# An antibody Fv against a Methanothrix DUF3892 domain

The binder covers a surface made of short strands, the loops beside them and one side of a helix. Exposed backbone runs along the strand edges, next to a hydrophobic patch with charged residues at its rim. The target is a DUF3892 domain-containing protein from Methanothrix, and the sequence may represent just one domain of it.

Target sequence: MTTDLVIIAVNYNKIKKHIENVKGSGGLIFSRQEVVNLLKSGKKITTVQGAEVSIVNVHGIEYIRTDKNSIEEDNLGELPTF

Starting Fv: VH: QVQLVQSGAEVKKPGSSVKVSCKASGGIFSRMSFSWVRQAPGQGLEWMGWILPFFDATNYAQKFQGRVIITADESSNTAYMELNSLKSEDTAVYYCAKEDLVRSPGGDFVLDIESDIWGQGTMVTVSS VL: DIVLTQTPLSLPVSLGDQASISCRSSQSLVDDDGDNQLHWYLQKPGQSPKLLIYKASNRASGVPDRFSGSGSGTDFTLKISRVEAEDLGVYFCSQHLYRNYLTFGAGTKLELK

Backbone model:
């Protein structure tokens, strides 16, 4: 297994289209933009359920998702909020 | 065994800047986090900020945001802390401290508190 | 910010005494694995801080068994069963709940009466 970061929890902005921060296994906190940058640099990121996180571009805006659907929101599946 | 060796003592004038180095010998530099912590004479420990090259991540304590720049040079295995606009209250010993990223049982990288090692400290004196 | 409050700030002792140092956190330090991310450091005179106790209760390598840590959540205690001269110095608690943002207690100076 070559996962670099496992996301175990998220927090959202009030409109719930974007994740503000993620919590990794082991306690590191990354902003949404840091997650995007890590993915672009080739880091492999999954959720605790094992789903791969990727960037989905919808109308020029980048979202982080596990399902690759072209929906204008971040979605990492069913994760606790923190 | 990893050792952290810091640059030598410095005497600075108010308004100037200082850049302290922290060279790691041994280990895998890109998989180390480096914290910078200072201690004014007779005072406690004050965390300034942190860098982790593997994740290209840097964070600063709010008090130092805008005055501190923490960097890492993988080619020389050296972390740096630069503090700008020095004042007399910045007189302190400046420490670097590291932890290693290790693979967790789940396979991802996490920091390992048991690998905690501190450099010897660098005295920075700010006086006119 | 997570605030750590240490008491006492100064602890005068005689050699052979028991010593007890408290650290209280403004919020729970229990992480998602159930570990308390509270650590203790000892800074001997003229030296860098060195890790003494990690995750509230685990002794770091080489630390004598007269040192013990306890507590959970917000209240933590470091105890020394029989103080020796080499134990003198300043004890700091530190929180690592969010591993890329750390804070320290103000320190407790263990010194001879």
């Amino acid at each position: 297994m070559t996962t670099d970061l496992v996301i175990i929890a998220v927090n959202y902005n009030k409109i719930k289209k974007h994740i503000e921060n993620v919590k990794g296994s082991g306690g590191l906190i990354f902003s949404r933009q840091e997650v995007v940058n890590l993915l672009k640099s080739g880091k492999k990121i999954t959720t605790v359920q094992g789903a791969e996180v990727s960037i989905v571009n919808v109308h020029g805006i980048e979202y982080i998702r596990t399902d690759k659907n072209s929906i204008e929101e971040d979605n990492l599946g069913e994760l606790p909020t923190f | 065994q990893v050792q952290l060796v810091q640059s030598g003592a410095e005497v600075k004038k108010p308004g100037s800047s200082v850049k302290v180095s922290c060279k790691a010998s041994g280990g895998i530099f890109s998989r180390m986090s480096f914290s910078w912590v200072r201690q004014a004479p007779g005072q406690g420990l004050e965390w300034m900020g942190w860098i982790l090259p593997f994740f290209d991540a840097t964070n600063y304590a709010q008090k130092f945001q805008g005055r501190v720049i923490i960097t890492a040079d993988e080619s020389s295995n050296t972390a740096y802390m630069e503090l700008n606009s020095l004042k007399s209250e910045d007189t302190a010993v400046y420490y670097c401290a590291k932890e290693d990223l290790v693979r967790s049982p789940g396979g991802d990288f996490v920091l390992d508190i048991e690998s905690d090692i501190w450099g010897q400290g660098t005295m920075v004196t700010v006086s006119s | 910010d997570i605030v750590l409050t240490q008491t006492p700030l100064s602890l005068p002792v005689s050699l052979g005494d028991q010593a007890s140092i408290s650290c209280r956190s403004s919020q729970s330090l229990v992480d998602d694995d159930g570990d308390n991310q509270l650590h203790w450091y000892l800074q001997k005179p003229g030296q860098s801080p060195k890790l003494l106790i990690y995750k509230a209760s685990n002794r770091a390598s080489g630390v004598p068994d007269r040192f013990s840590g306890s507590g959970s959540g917000t209240d933590f205690t470091l105890k020394i069963s029989r103080v020796e001269a080499e134990d003198l110095g300043v004890y700091f608690c530190s929180q690592h709940l969010y591993r890329n943002y750390l804070t320290f207690g103000a320190g407790t100076k263990l010194e001879l009466k």

Heavy and light chain residues carry the prefixes H: and L:, target residues carry none, and numbering is sequential along each chain. All structures and binding effects here are computed, and none has been measured.

At the start, CDR-H2 lies over L28, F30 and L38 and reaches K43. CDR-H3 follows the N-terminal stretch from T3 to V6, CDR-L3 runs along G27 to I29, and L:D32 of CDR-L1 forms a salt bridge with K23. Each candidate is compared with the baseline, the best design up to that point.

## The hydrophobic patch and the N-terminal strand

The first candidate is H:F55→M + H:D108→L. The ring of H:F55 rests against D4, L5, L28, F30 and L38, while H:D108 lies against L5 and V6. The pair ranks far worse, and no reliable bound structure emerges. Methionine may fill the patch less well than a flat ring, or leucine may be unsuited to the polar strand edge, but the two effects cannot be separated.

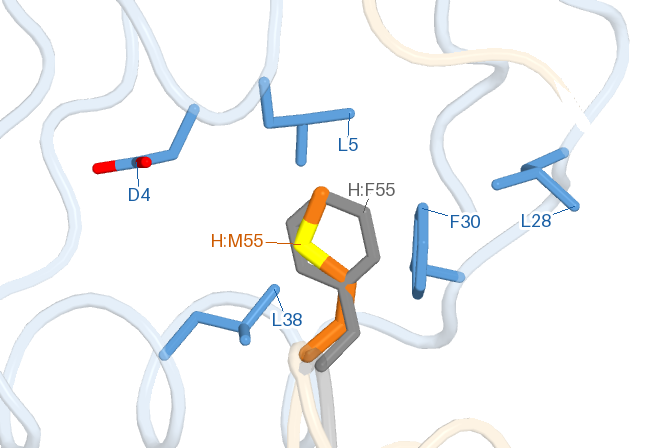
H:F55→M beside D4, L5, L28, F30 and L38, with the old side chain in gray, the new one in orange and target residues in blue. Throughout, dashed lines are the polar contacts of just the one model drawn; the text follows the consensus of the predictions, so the two can differ.

In H:L111→F + L:L97→I, the original leucines only graze the target, at L28 and G27 respectively. Predicted binding is weaker. The phenylalanine does pack against L28, and the isoleucine stays marginal, but H:D108 leaves L5 and the main-chain hydrogen bond between H:F109 and D4 disappears. The larger ring may gain its contact by nudging CDR-H3 away from the strand.

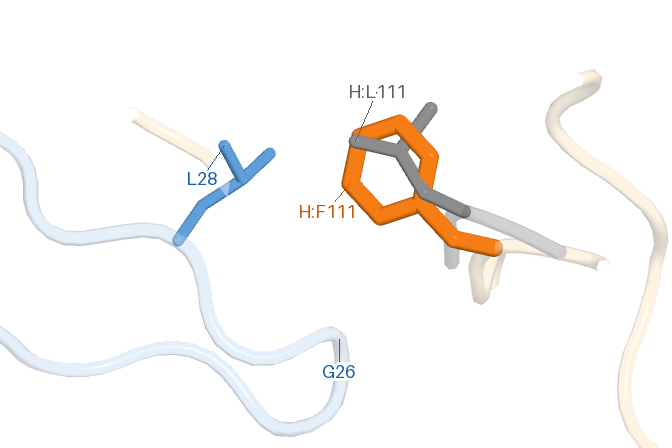
H:L111→F with target residues G26 and L28.

H:D108→Q changes the aspartate over L5 and V6 on its own, and the result is a predicted loss. Glutamine turns to S25, packing and hydrogen bonding there, and H:R103 gains a salt bridge with D4. The position gives up L5 and V6, however, and the H:F109 bond to D4 breaks. A short side chain seems to seat this loop better.

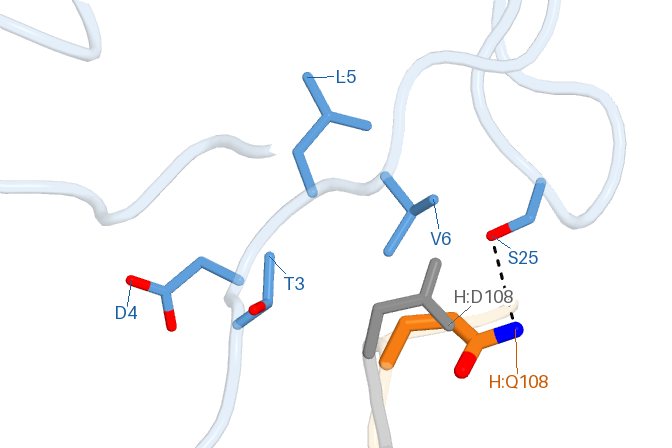
H:D108→Q with T3, D4, L5, V6 and S25.

## The CDR-H2 tip and the I29 edge

H:F54→S + L:N100→Y alters two loops. H:F54 packs against D4 and K43, with its backbone hydrogen bonded to K43, and L:N100 contacts L28 and bonds to the backbone of I29. The predicted loss is large, and the complex cannot be modelled with confidence. Serine removes considerable surface and tyrosine may crowd the strand edge, though either explanation is conjecture.

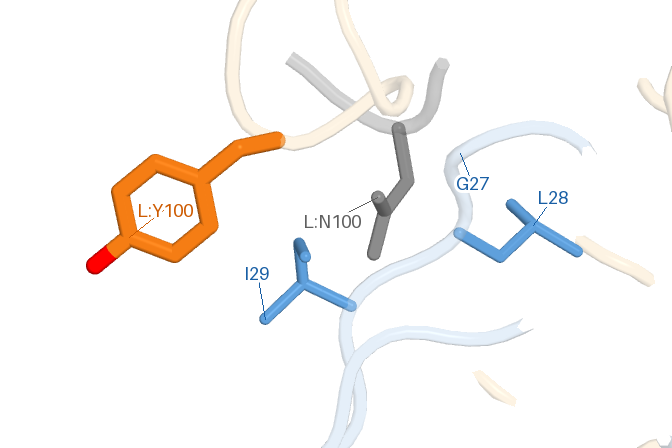
L:N100→Y, placed on the baseline's pose, with G27, L28 and I29.

The same positions, with the same original contacts, next become H:F54→N + L:N100→R. This combination is predicted to be neutral. Asparagine hydrogen bonds to K43, while arginine keeps the I29 backbone bond, packs on I29 and forms a salt bridge with E34. Elsewhere H:L52 meets F30, H:R103 bonds to T2 and H:S104 to S25, but H:W50 and H:F55 lose L28, and H:F109 loses its bond to D4. Gains and losses appear to cancel, so neither original residue is indispensable in the model.

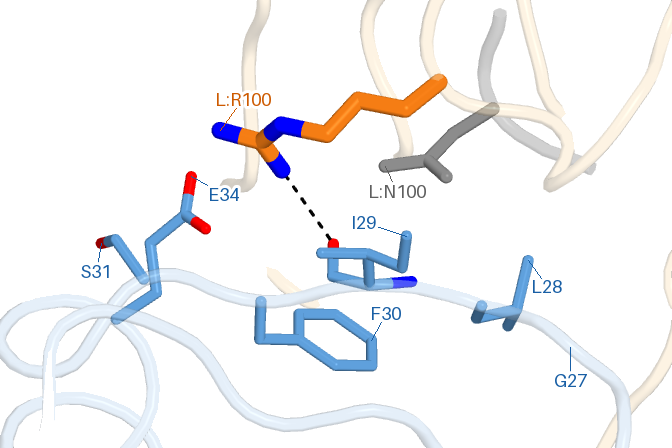
L:N100→R with the G27 to S31 stretch and E34.

H:F55→Y adds a hydroxyl to the ring that spans D4, L5 and the hydrophobic patch. Predicted binding is essentially unchanged. Tyrosine still covers L28, F30 and L38 and now hydrogen bonds to the D4 backbone, and L:R99 bonds to the G26 backbone. Against that, both this position and H:D108 lose L5, and the H:F109 bond to D4 goes. Keeping the ring probably preserves the packing that matters most.

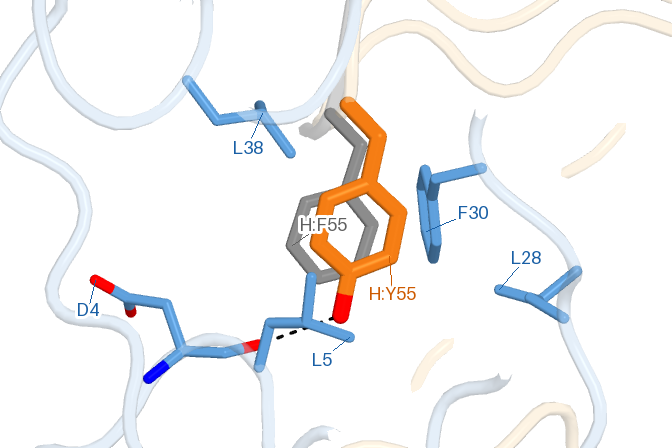
H:F55→Y with D4, L5, L28, F30 and L38.

H:A57→K replaces an alanine that just brushes F30. It ranks better and becomes the baseline. Lysine lays its aliphatic stem against F30, hydrogen bonds to the I29 backbone and forms a salt bridge with E34. A long, positively tipped side chain suits a spot where a ring, a backbone carbonyl and an acid sit together, which plausibly outweighs the loss of the main-chain bond between L:R99 and G27.

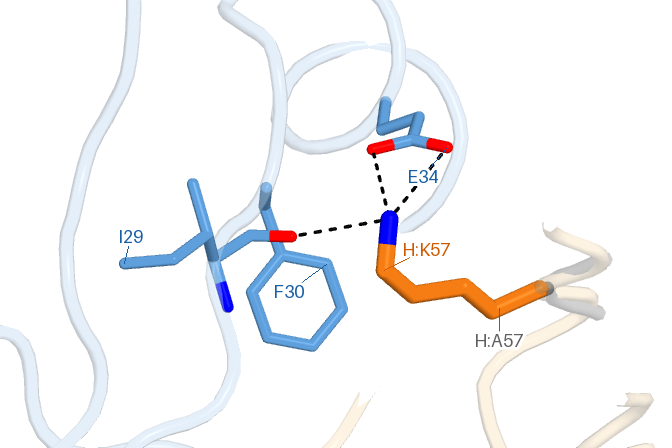
H:A57→K with I29, F30 and E34.

## CDR-H3, CDR-L3 and their surroundings

With H:K57 in place, the next candidate is H:L111→F + L:R99→M. The leucine is at the fringe of L28, and the arginine lies against G27 and L28. The pair is predicted to be deleterious. Both new side chains pack on L28, but position 99 loses G27, H:D108 loses L5 and its hydrogen bond to the V6 backbone, and H:F109 again loses its bond to D4. Similar damage in both candidates containing H:F111 casts suspicion on that ring, although it is never tested alone.

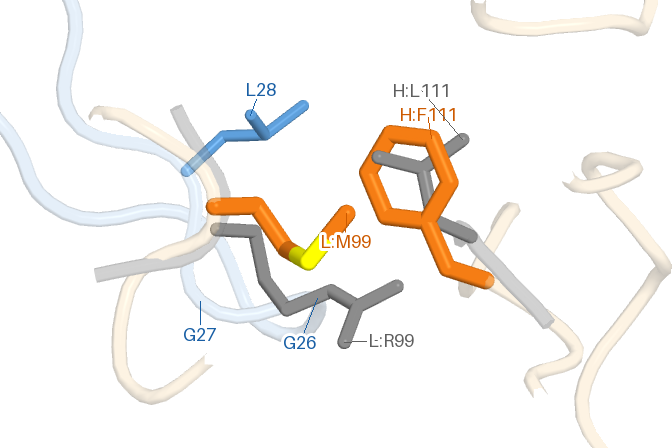
L:R99→M and H:L111→F with G26, G27 and L28.

H:F109→L + L:H96→T changes a residue that bonds to D4 through its main chain and another with no consistent target contact. Predicted binding is stronger, and both substitutions join H:K57 in the baseline. Leucine keeps the D4 bond, and threonine makes no steady contact either. The additions are elsewhere: H:L52 packs on L28, H:D108 reaches T3, and L:R99 regains its main-chain bond with G27. Smaller side chains may let the loops settle more closely, but neither substitution can be credited individually.

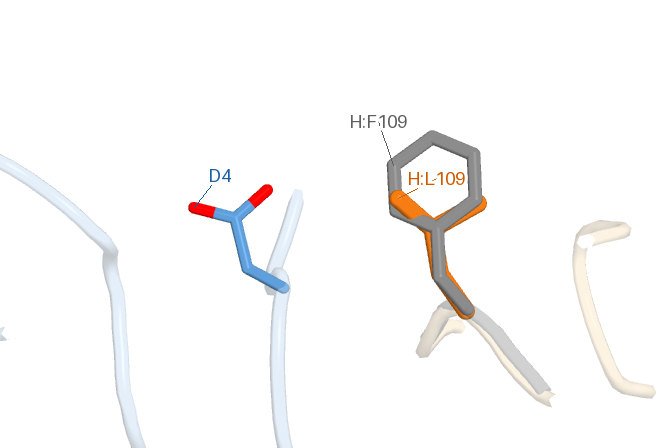
H:F109→L with target residue D4.

H:T58→R changes the neighbor of H:K57, a threonine with no regular contact with the target. The candidate ranks level with the baseline. Arginine finds no partner, which suggests that positive charge in this loop needs the right placement to be useful.

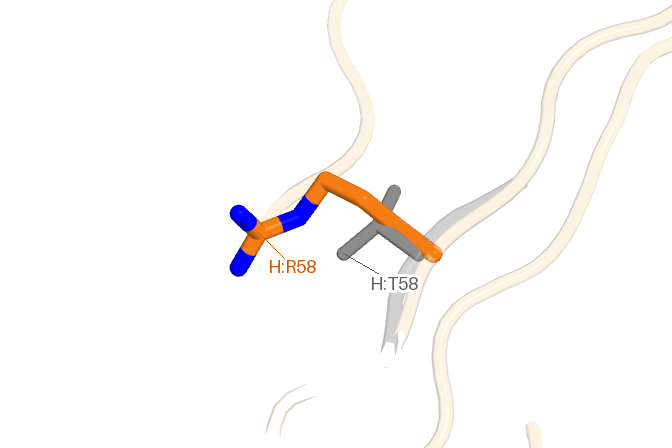
H:T58→R, with no target residue close enough to draw.

H:D108→Y + L:R99→G involves two well-connected residues. The aspartate now packs against T3, L5 and V6 and hydrogen bonds to S25 and the V6 backbone. The arginine pairs with the G27 main chain and packs on G27 and L28. This candidate ranks worse. Tyrosine touches V6 and S25 without those hydrogen bonds, and glycine hardly reaches L28. L:Y98 and L:N100 pick up interactions with L28, but H:L52 loses it, H:V110 leaves G26, and H:L109 loses its D4 bond. Both loops seem to shift, so the responsibility cannot be divided.

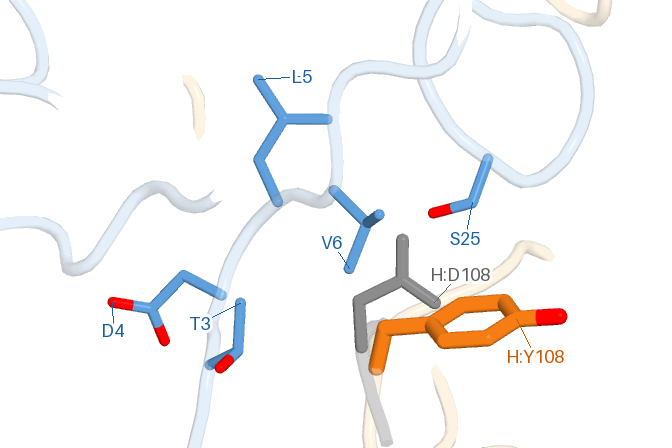
H:D108→Y with T3, D4, L5, V6 and S25.

## CDR-L1, CDR-H1 and the rim

L:D33→N removes a charge from a residue that only skims S25. The substitution is predicted to be neutral. Asparagine is equally peripheral, and H:D108 loses its contact with T3. The charge here seems to matter little.

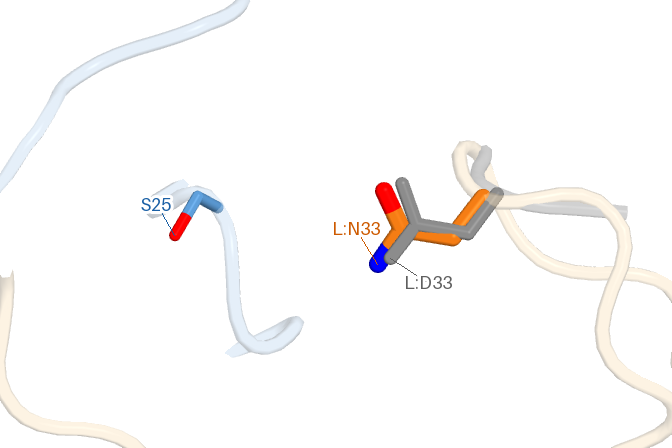
L:D33→N with target residue S25.

H:M32→Q replaces a CDR-H1 methionine that has no lasting contact with the target. There is no clear predicted gain or loss. Glutamine also stays out of the interface, and although H:L52 slips off L28, that contact appears dispensable.

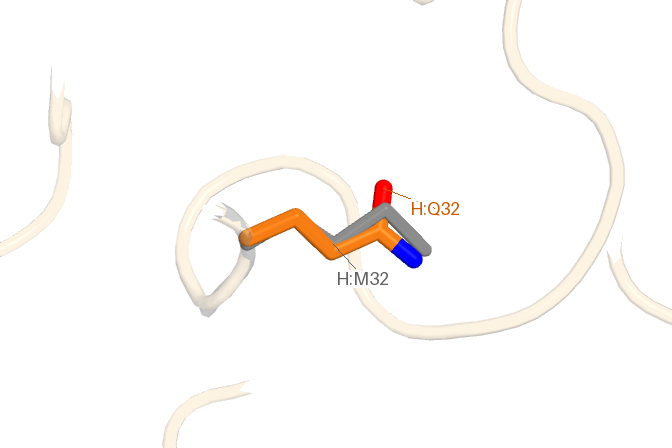
H:M32→Q, with no target residue within drawing range.

H:P53→R + H:T58→R puts arginines at two CDR-H2 positions that do not steadily touch the target. Predicted binding stays about the same. Neither arginine engages it, presumably for lack of an accessible partner. The H:L52 contact with L28 and the H:D108 contact with T3 both lapse without evident cost.

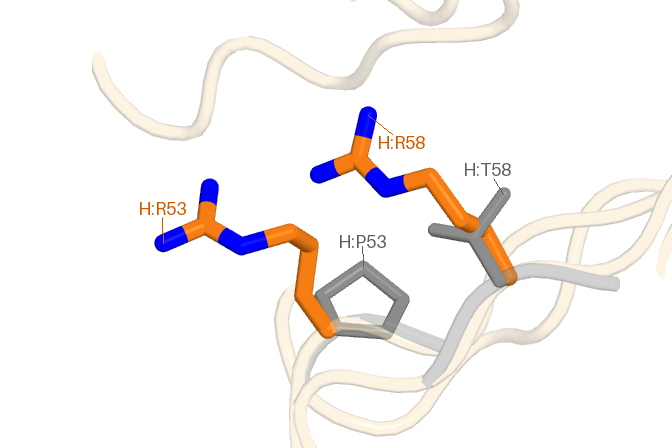
H:P53→R and H:T58→R, with no target residue near enough to show.

## The V6 and I29 flanks and the central patch

In H:G106→Y + L:Y98→D, the glycine is barely within reach of V6, while the original tyrosine packs on I29. The candidate ranks alongside the baseline, which is retained. The new tyrosine covers V6, S25 and V48, but the aspartate abandons I29 and L:R99 loses its main-chain bond with G27. A gain on one flank may be offsetting a loss on the other.

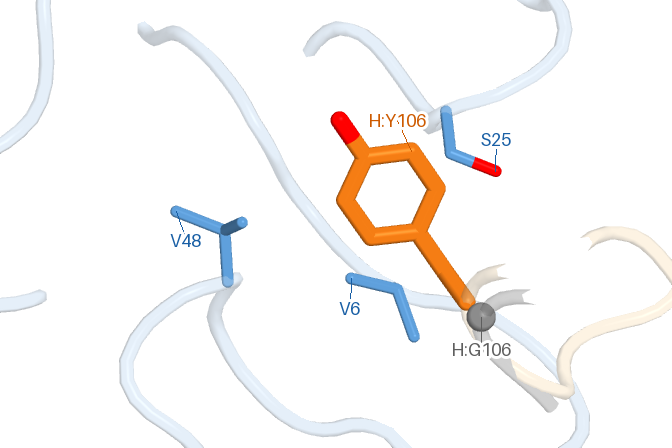
H:G106→Y with V6, S25 and V48.

H:F55→D + H:R103→D replaces the ring lying on D4, L28, F30 and L38, along with the arginine that hydrogen bonds to the T3 backbone. Predicted binding is much weaker, and no dependable arrangement of the complex is found. A carboxylate would be costly to bury on the hydrophobic patch, and both new acids could be repelled by D4. Their separate contributions are unknown.

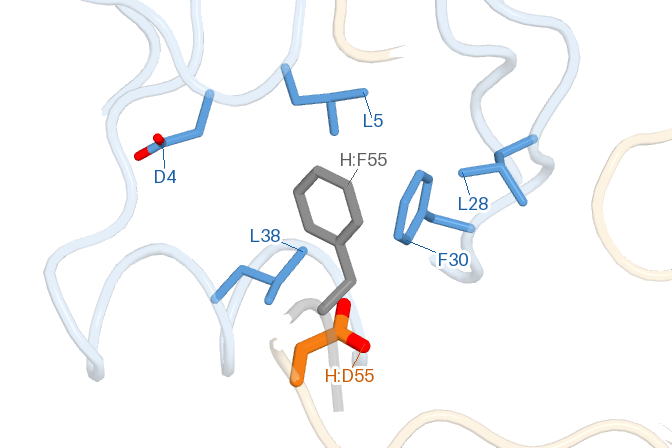
H:F55→D, overlaid on the baseline's pose, with D4, L5, L28, F30 and L38.

## What the target wants

The best design carries H:A57→K + H:F109→L + L:H96→T. It ranks better than the starting Fv, and its interface is modelled with confidence.

Final Fv: VH: QVQLVQSGAEVKKPGSSVKVSCKASGGIFSRMSFSWVRQAPGQGLEWMGWILPFFDKTNYAQKFQGRVIITADESSNTAYMELNSLKSEDTAVYYCAKEDLVRSPGGDLVLDIESDIWGQGTMVTVSS VL: DIVLTQTPLSLPVSLGDQASISCRSSQSLVDDDGDNQLHWYLQKPGQSPKLLIYKASNRASGVPDRFSGSGSGTDFTLKISRVEAEDLGVYFCSQTLYRNYLTFGAGTKLELK

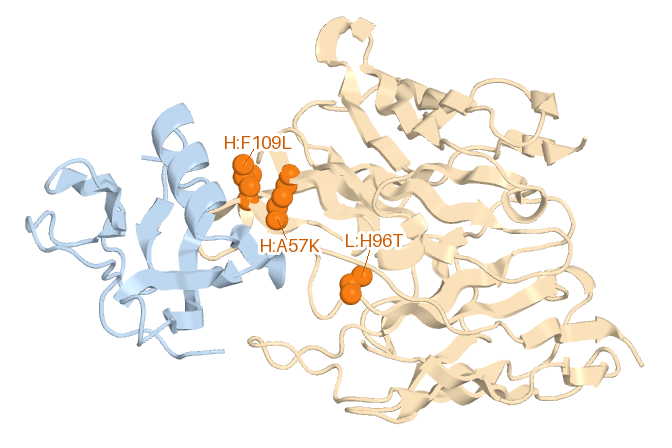
The final complex, with the target in pale blue, the binder in pale orange and the side chains that differ from the start as orange spheres.

The predictions favor an aromatic ring at H:55, either phenylalanine or tyrosine, over L28, F30 and L38, with H:W50 alongside on L28. At H:57 they favor a long, positive side chain that can reach F30, the I29 backbone and E34, the only gain isolated to a single substitution.

Along the N-terminal strand, they favor the short aspartate at H:108, with H:R103 bonded to T3 and the main chain of H:109 paired with D4. That pairing is lost in several weaker candidates, though also in some neutral ones. Leucine at H:109 and threonine at L:96 are favored as a pair.

On the light chain, the best model keeps L:R99 along G27 and L28, L:Y98 on I29, a hydrogen bond donor at L:100 for the I29 backbone, and L:D32 opposite K23.

The predictions argue against glutamine at H:108. More tentatively, since these changes come in pairs, they also disfavor bulky residues at H:108 or H:111, removal of the H:55 ring, acids near D4, and serine at H:54 combined with tyrosine at L:100. Extra positive charge with no partner on the target brings no predicted benefit.